Researcher: The target is fructose-6-phosphate aldolase from Enterococcus faecium: MEFMLDTINLEAIRKYQKILPVAGVTSNPSIVKQAGKIDFFAQMKEIKKTIGQASLHGQVVGQTTEEMLEDAQTIVQQLGQETFIKIPVNEAGLAAIKQLKQANYRITATAIYTEFQGYLAIAAGADYLAPYY

The starting minibinder is: MRNLFLKIARRSPDDPGVLEIRIYDKETGEALASLRIRVFRFSNPKVKTVFELTEFEDFDDEPEDPIPFEDLTEAEKEVLLELVEQMNEVLDQ

Computed backbone of the complex, before any changes:
């Protein structure tokens, strides 16, 4: 099992990398919304420089499948092909996961509250499940 | 190897599936982390599950009425013991 730090706060990341088993750094819609006063991608690039080999996970903000595909393309363009795309498990999100996996994107499925949502995400091809909010 | 101590401060009022935990250095008593974690495990052996840790600010107090470890679910116990074990590995580096 892997533990990840869900924040964009660079000071917190630097602190916790010394004491927690940070396998990756993730974000969520509430963090992205709060970061509206900063350049989100500039912040994520600084995080990428800080975390070494730990994975970086960028959350889509679109509500439709097409918007999520565009978000994924932007995230990879800004942060690199190794970046995991965090996608909520809903109808639009599952369709996005399927299409993005066919295009060799790396996927973290999120907003999983039930085992059934987990099984749907696996069937769609998600690489990680993050059963949070 | 450090010895760690964990307290389960409470279940989050808005989401009882979320645990609020504090982890201490057992020798110094220093609070090393104050975190939120949701534990949900799938029974499917092909599932790669990640557990997201969210920092929360520790404003004032030691937990006044911490949850006894034995009152957690078996999944919650397993994940928290693994977290502490992996923290020990990080601290030994």

Where do they meet?

Modeller: All structures and binding outcomes here are computed, not measured. The binder's fourth strand pairs with the target's backbone at Glu2, Met4, Asp6 and Leu129. Its helix covers target Met1, Phe3 and Ile19 through Pro21, and a loop reaches target Glu115 and Ile122. Mutations go into the template, the best binder so far.

Researcher: Phenylalanine 51 to lysine alters a strand contact with target Met1 and Phe3; valine 90 to glutamate, a helix contact with Ile19 and Pro21. True or false: predicted binding weakens.

Modeller: True, greatly. Lys51 keeps its contacts, but Glu90 loses target Ile19. Charges probably suit these nonpolar surfaces poorly.

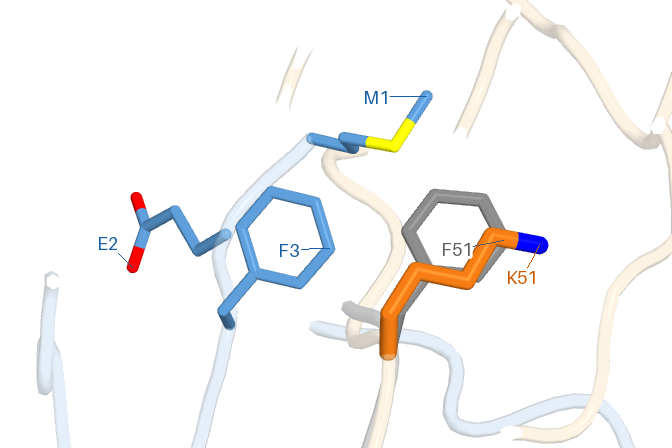
Phenylalanine 51 (gray) to lysine (orange), with target Met1, Glu2 and Phe3 in blue. Each close-up shows one of several predicted models, with close polar atoms joined by dashes; the text follows the consensus of the predictions, so the two can differ.

Researcher: Alanine 33 to isoleucine lies on the third strand against target Tyr16; leucine 83 to phenylalanine, on the helix against Phe3 and Pro21. Does the modelled complex tighten or loosen?

Modeller: It loosens. Both reach target Leu20, and Ile33 adds Ile19, but the extra bulk may fit poorly.

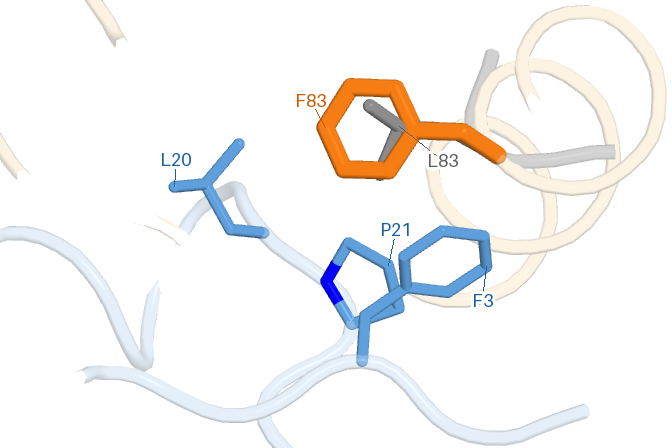
Leucine 83 to phenylalanine, with target Phe3, Leu20 and Pro21.

Researcher: Consider leucine 53 to arginine, on the strand against target Phe3, and methionine 87 to arginine, on the helix against Leu20. Worth it?

Modeller: Probably not; predicted binding falls sharply. Arg53 loses the backbone hydrogen bond to target Asp6, and Arg87 trades Leu20 for Ile19 and Pro21. Burying charge here is likely costly.

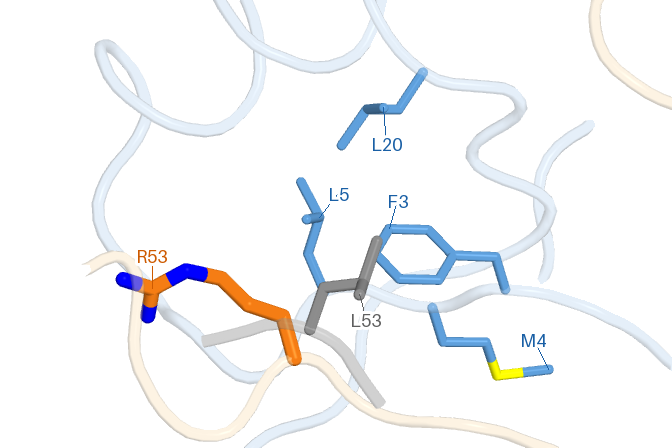
Leucine 53 to arginine, with target Phe3, Met4, Leu5 and Leu20.

Researcher: Take phenylalanine 51 to tyrosine, against target Met1 and Phe3, and glutamine 86 to arginine, where the helix touches those two and Pro21. True or false: predicted binding weakens.

Modeller: False; it strengthens, and this design becomes the template. Both keep their contacts, while salt bridges form from Arg86 to target Glu2 and from binder Glu55 to target Lys15. Charge pairing may help, though neither mutation is tested alone.

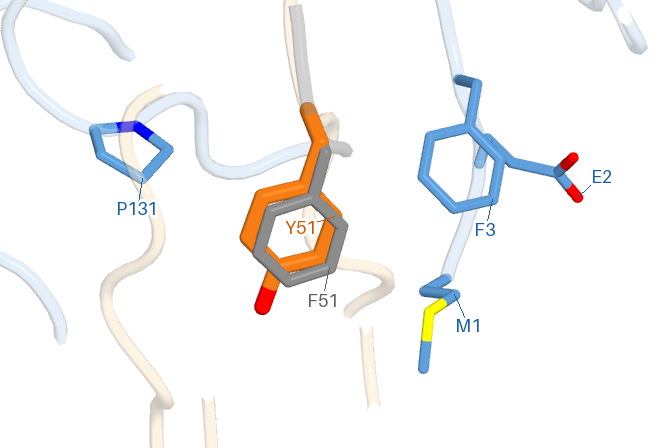
Phenylalanine 51 to tyrosine, with target Met1, Glu2, Phe3 and Pro131.

Researcher: Arginine 86 to aspartate changes that partner of target Glu2; leucine 91 to asparagine changes a helix contact with Ile19. Is the modelled complex tighter or looser?

Modeller: Looser. Asp86 retains only target Pro21, and Asn91 hydrogen-bonds to Ile19's backbone instead of packing. Short polar side chains probably cover this patch poorly.

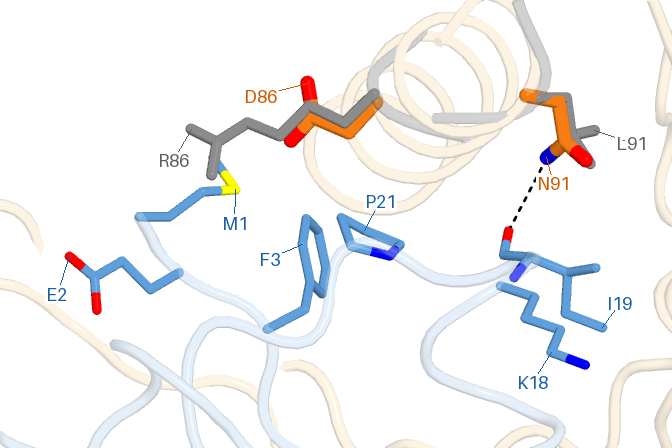
Arginine 86 to aspartate and leucine 91 to asparagine, with target Glu2, Ile19 and Pro21.

Researcher: Phenylalanine 42 to tyrosine sits in the loop against target Ile112, Gly118, Leu129 and Pro131; glutamate 55 to glutamine, on the strand against Lys15 and Tyr16. Worthwhile?

Modeller: Not for binding; little change is expected. Tyr42 swaps target Pro131 for Glu115. Gln55 loses the salt bridge and a hydrogen bond to target Tyr16, suggesting neither is essential.

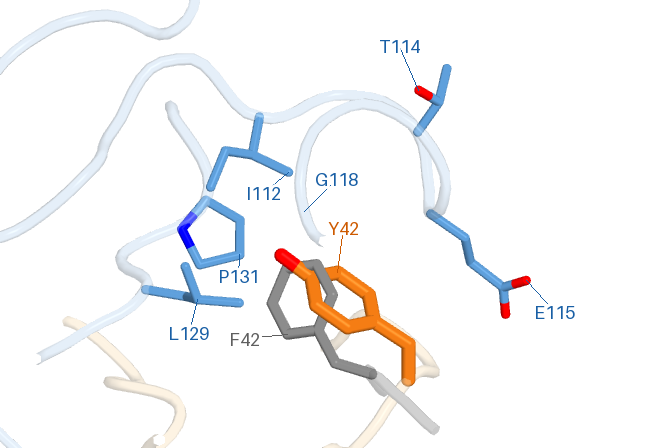
Phenylalanine 42 to tyrosine, with target Ile112, Glu115, Gly118 and Leu129.

Researcher: Valine 18 to proline affects a loop grazing target Tyr133; leucine 32 to alanine, a strand grazing Lys15, Tyr16 and Ile19. True or false: predicted binding weakens.

Modeller: False; it is roughly equal. Pro18 makes no lasting contact, and Ala32's backbone hydrogen-bonds to target Lys15. Both original side chains seem peripheral.

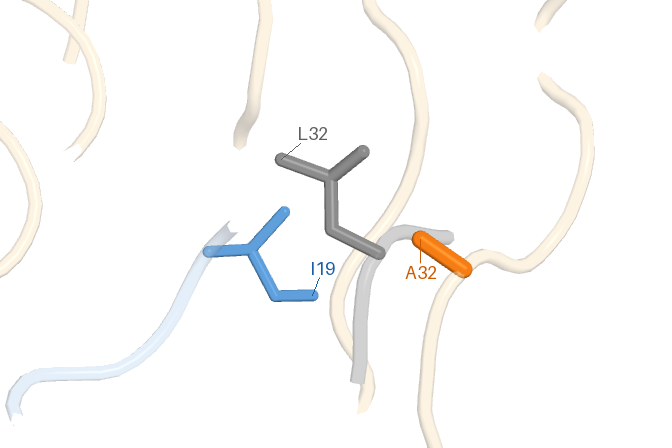
Leucine 32 to alanine, with target Ile19.

Researcher: Arginine 38 to glycine changes a loop contact with target Tyr132; phenylalanine 40 to proline, contacts with Tyr113 through Glu115 and Pro131. Does the modelled complex tighten or loosen?

Modeller: Neither, appreciably. Gly38 brushes target Tyr133, Pro40 keeps only Pro131, and binder Arg86 loses its salt bridge. The contacts don't explain this tolerance.

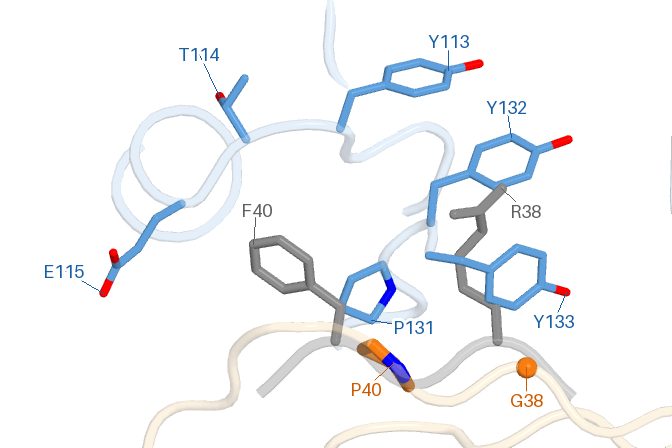
Arginine 38 to glycine and phenylalanine 40 to proline, with target Pro131, Tyr132 and Tyr133.

Researcher: What about leucine 32 to phenylalanine, at the interface's edge, with valine 90 to arginine, currently against target Lys18, Ile19 and Pro21? Worth it?

Modeller: Probably not; a large loss is predicted. Phe32 rests on target Ile19, while Arg90 hydrogen-bonds to the target backbone at Gln17 and Leu20 but leaves Pro21. Those bonds may not compensate for valine's compact fit.

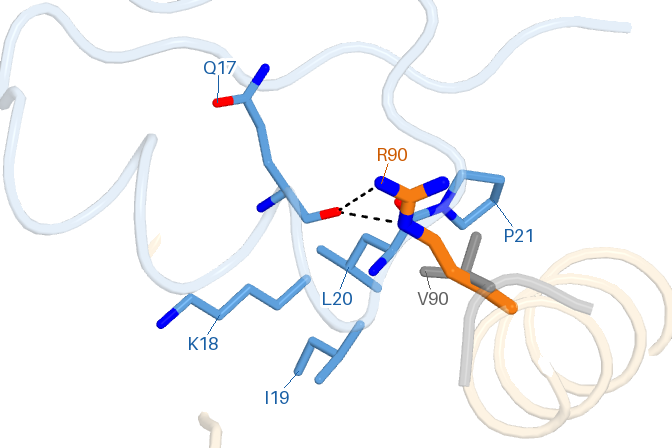
Valine 90 to arginine, with target Gln17 through Pro21.

Researcher: Take leucine 53 to methionine, against target Phe3, and leucine 91 to methionine, against Ile19. True or false: predicted binding weakens.

Modeller: False; it stays about level. Both keep their contacts, and Met53 adds target Leu20. Flexible, nonpolar methionine seems an adequate substitute.

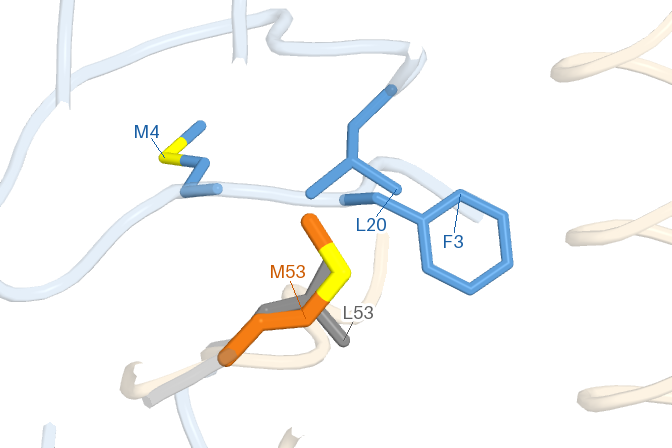
Leucine 53 to methionine, with target Phe3, Met4 and Leu20.

Researcher: Does leucine 32 to methionine, at the edge, with leucine 83 to isoleucine, against target Phe3 and Pro21, tighten or loosen the modelled complex?

Modeller: It loosens considerably. Met32 stays marginal, Ile83 loses target Pro21, and binder Arg86 loses its salt bridge. Leucine's shape may matter at 83, since isoleucine branches closer to the backbone.

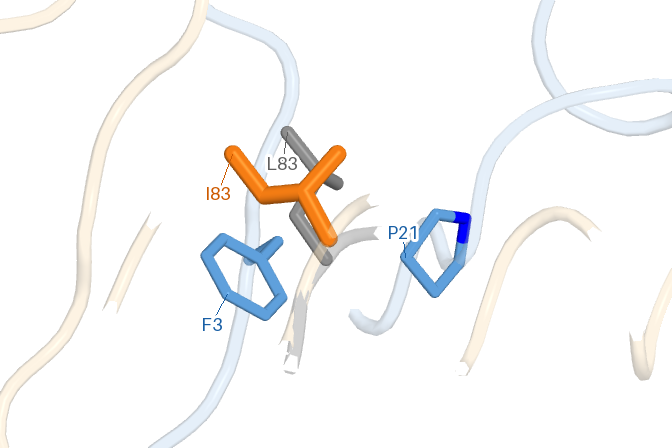
Leucine 83 to isoleucine, with target Phe3 and Pro21.

Researcher: Consider valine 47 to methionine, in the loop against target Ile122 and Leu129, and leucine 83 to aspartate, over Phe3 and Pro21. Worth trying?

Modeller: Probably not; predicted binding is far worse. No reliable pose emerges, so contacts cannot be assigned. A carboxylate facing that nonpolar patch is a plausible cause.

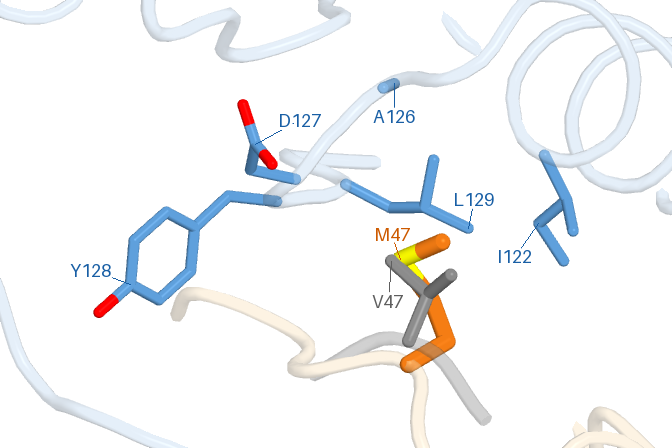
Valine 47 to methionine, with target Ile122, Tyr128 and Leu129.

Researcher: Asparagine 44 to phenylalanine changes a loop contact with target Ile122; valine 50 to alanine, strand contacts with Met4, Tyr128 and Ala130. True or false: predicted binding weakens.

Modeller: False; it strengthens, making this the template. Phe44 spans target Glu115, Gly118, Tyr119, Ile122 and Leu129. Ala50 loses target Ala130 but keeps its backbone pairing. The ring probably buries more surface, although either mutation could contribute.

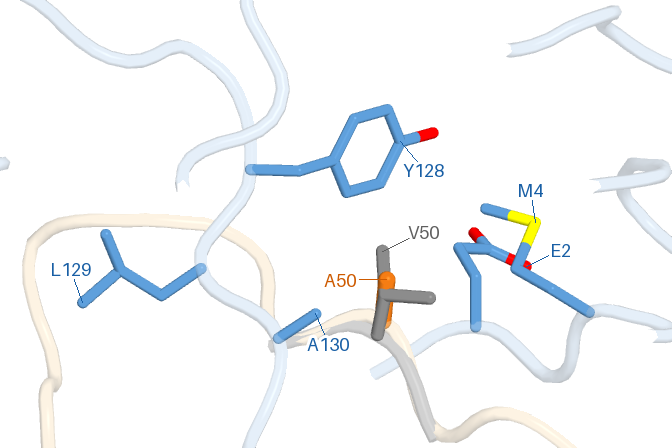
Valine 50 to alanine, with target Met4, Tyr128, Leu129 and Ala130.

Researcher: Leucine 4 to valine is on the first strand, without stable target contact; aspartate 15 to glutamate is in a loop brushing target Tyr132. Tighter or looser in the model?

Modeller: Essentially unchanged. Neither new residue holds a target contact, which probably explains it.

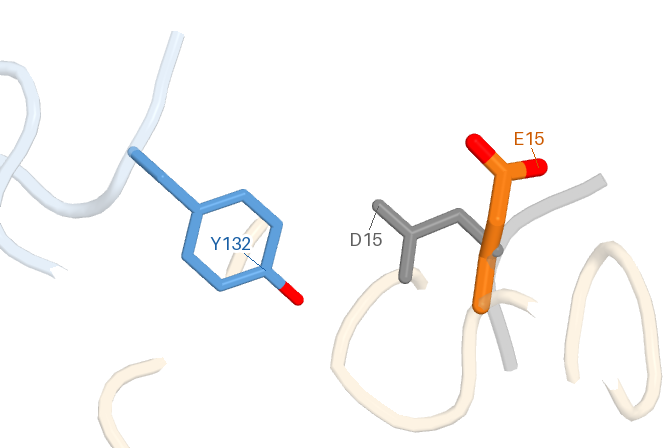
Aspartate 15 to glutamate, with target Tyr132.

Researcher: How about lysine 7 to arginine, off the interface on the first strand, with threonine 49 to valine, whose backbone pairs with target Glu2? Worth it?

Modeller: Not for binding; no real change is expected. Arg7 stays unengaged, and Val49 keeps the pairing, which presumably needs no hydroxyl.

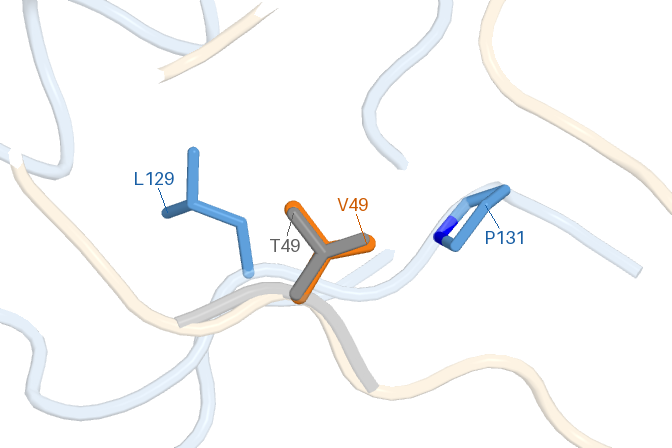
Threonine 49 to valine, with target Leu129 and Pro131.

Researcher: Take alanine 50 to serine, against target Met4 and Tyr128, and arginine 86 to leucine, where arginine bonds to target Met1 and Glu2. True or false: predicted binding weakens.

Modeller: True. Ser50 keeps its contacts; Leu86 still covers target Phe3 and Pro21 but loses both polar bonds. That loss, or burying serine's hydroxyl, could be responsible.

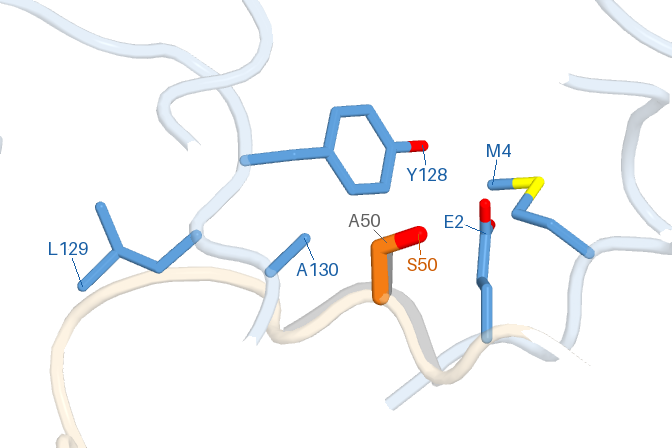
Alanine 50 to serine, with target Met4, Tyr128 and Leu129.

Researcher: Phenylalanine 44 to arginine replaces the ring by target Tyr119 and Ile122; valine 90 to phenylalanine faces Lys18, Ile19 and Pro21. Does the modelled complex tighten or loosen?

Modeller: It loosens greatly. Arg44 merely skims target Tyr119, while Phe90 spreads across Gln17 through Pro21. Lost loop packing and crowding at the helix are both plausible causes.

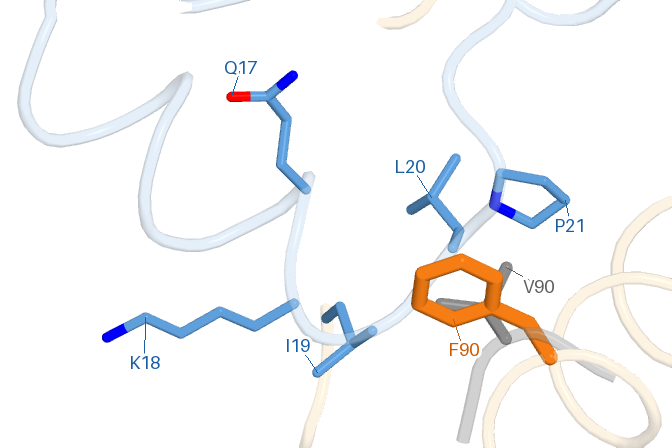
Valine 90 to phenylalanine, with target Gln17 through Pro21.

Researcher: Which design is best overall?

Modeller: The one carrying Phe44, Ala50, Tyr51 and Arg86, with a confidently modelled interface and far better predicted binding than the start: MRNLFLKIARRSPDDPGVLEIRIYDKETGEALASLRIRVFRFSFPKVKTAYELTEFEDFDDEPEDPIPFEDLTEAEKEVLLELVERMNEVLDQ

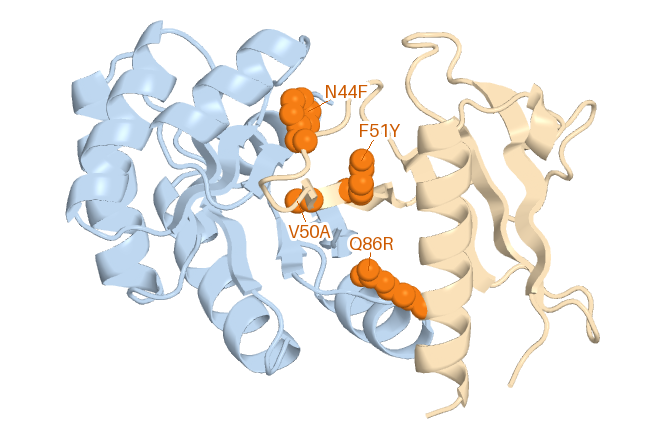
The final complex, with the target pale blue, the binder pale orange and side chains differing from the start as orange spheres.

Researcher: What does this target want from a binder?

Modeller: The predictions favor a paired strand flanked by well-fitted nonpolar side chains. Along binder residues 48 to 53, that means intact backbone hydrogen bonds, a small nonpolar residue at 50, an aromatic at 51, and leucine or methionine at 53. In the loop, they favor phenylalanine at 44 against the target's helix. On the binder's helix, they favor leucine at 83, compact valine at 90, and arginine at 86, which both packs and reaches polar partners.

They disfavor charge at binder positions 44, 51, 53, 83, 87 and 90, and reshaping 83 or 90, even when contacts are added. Because the mutations come in pairs, each single-position preference remains an inference.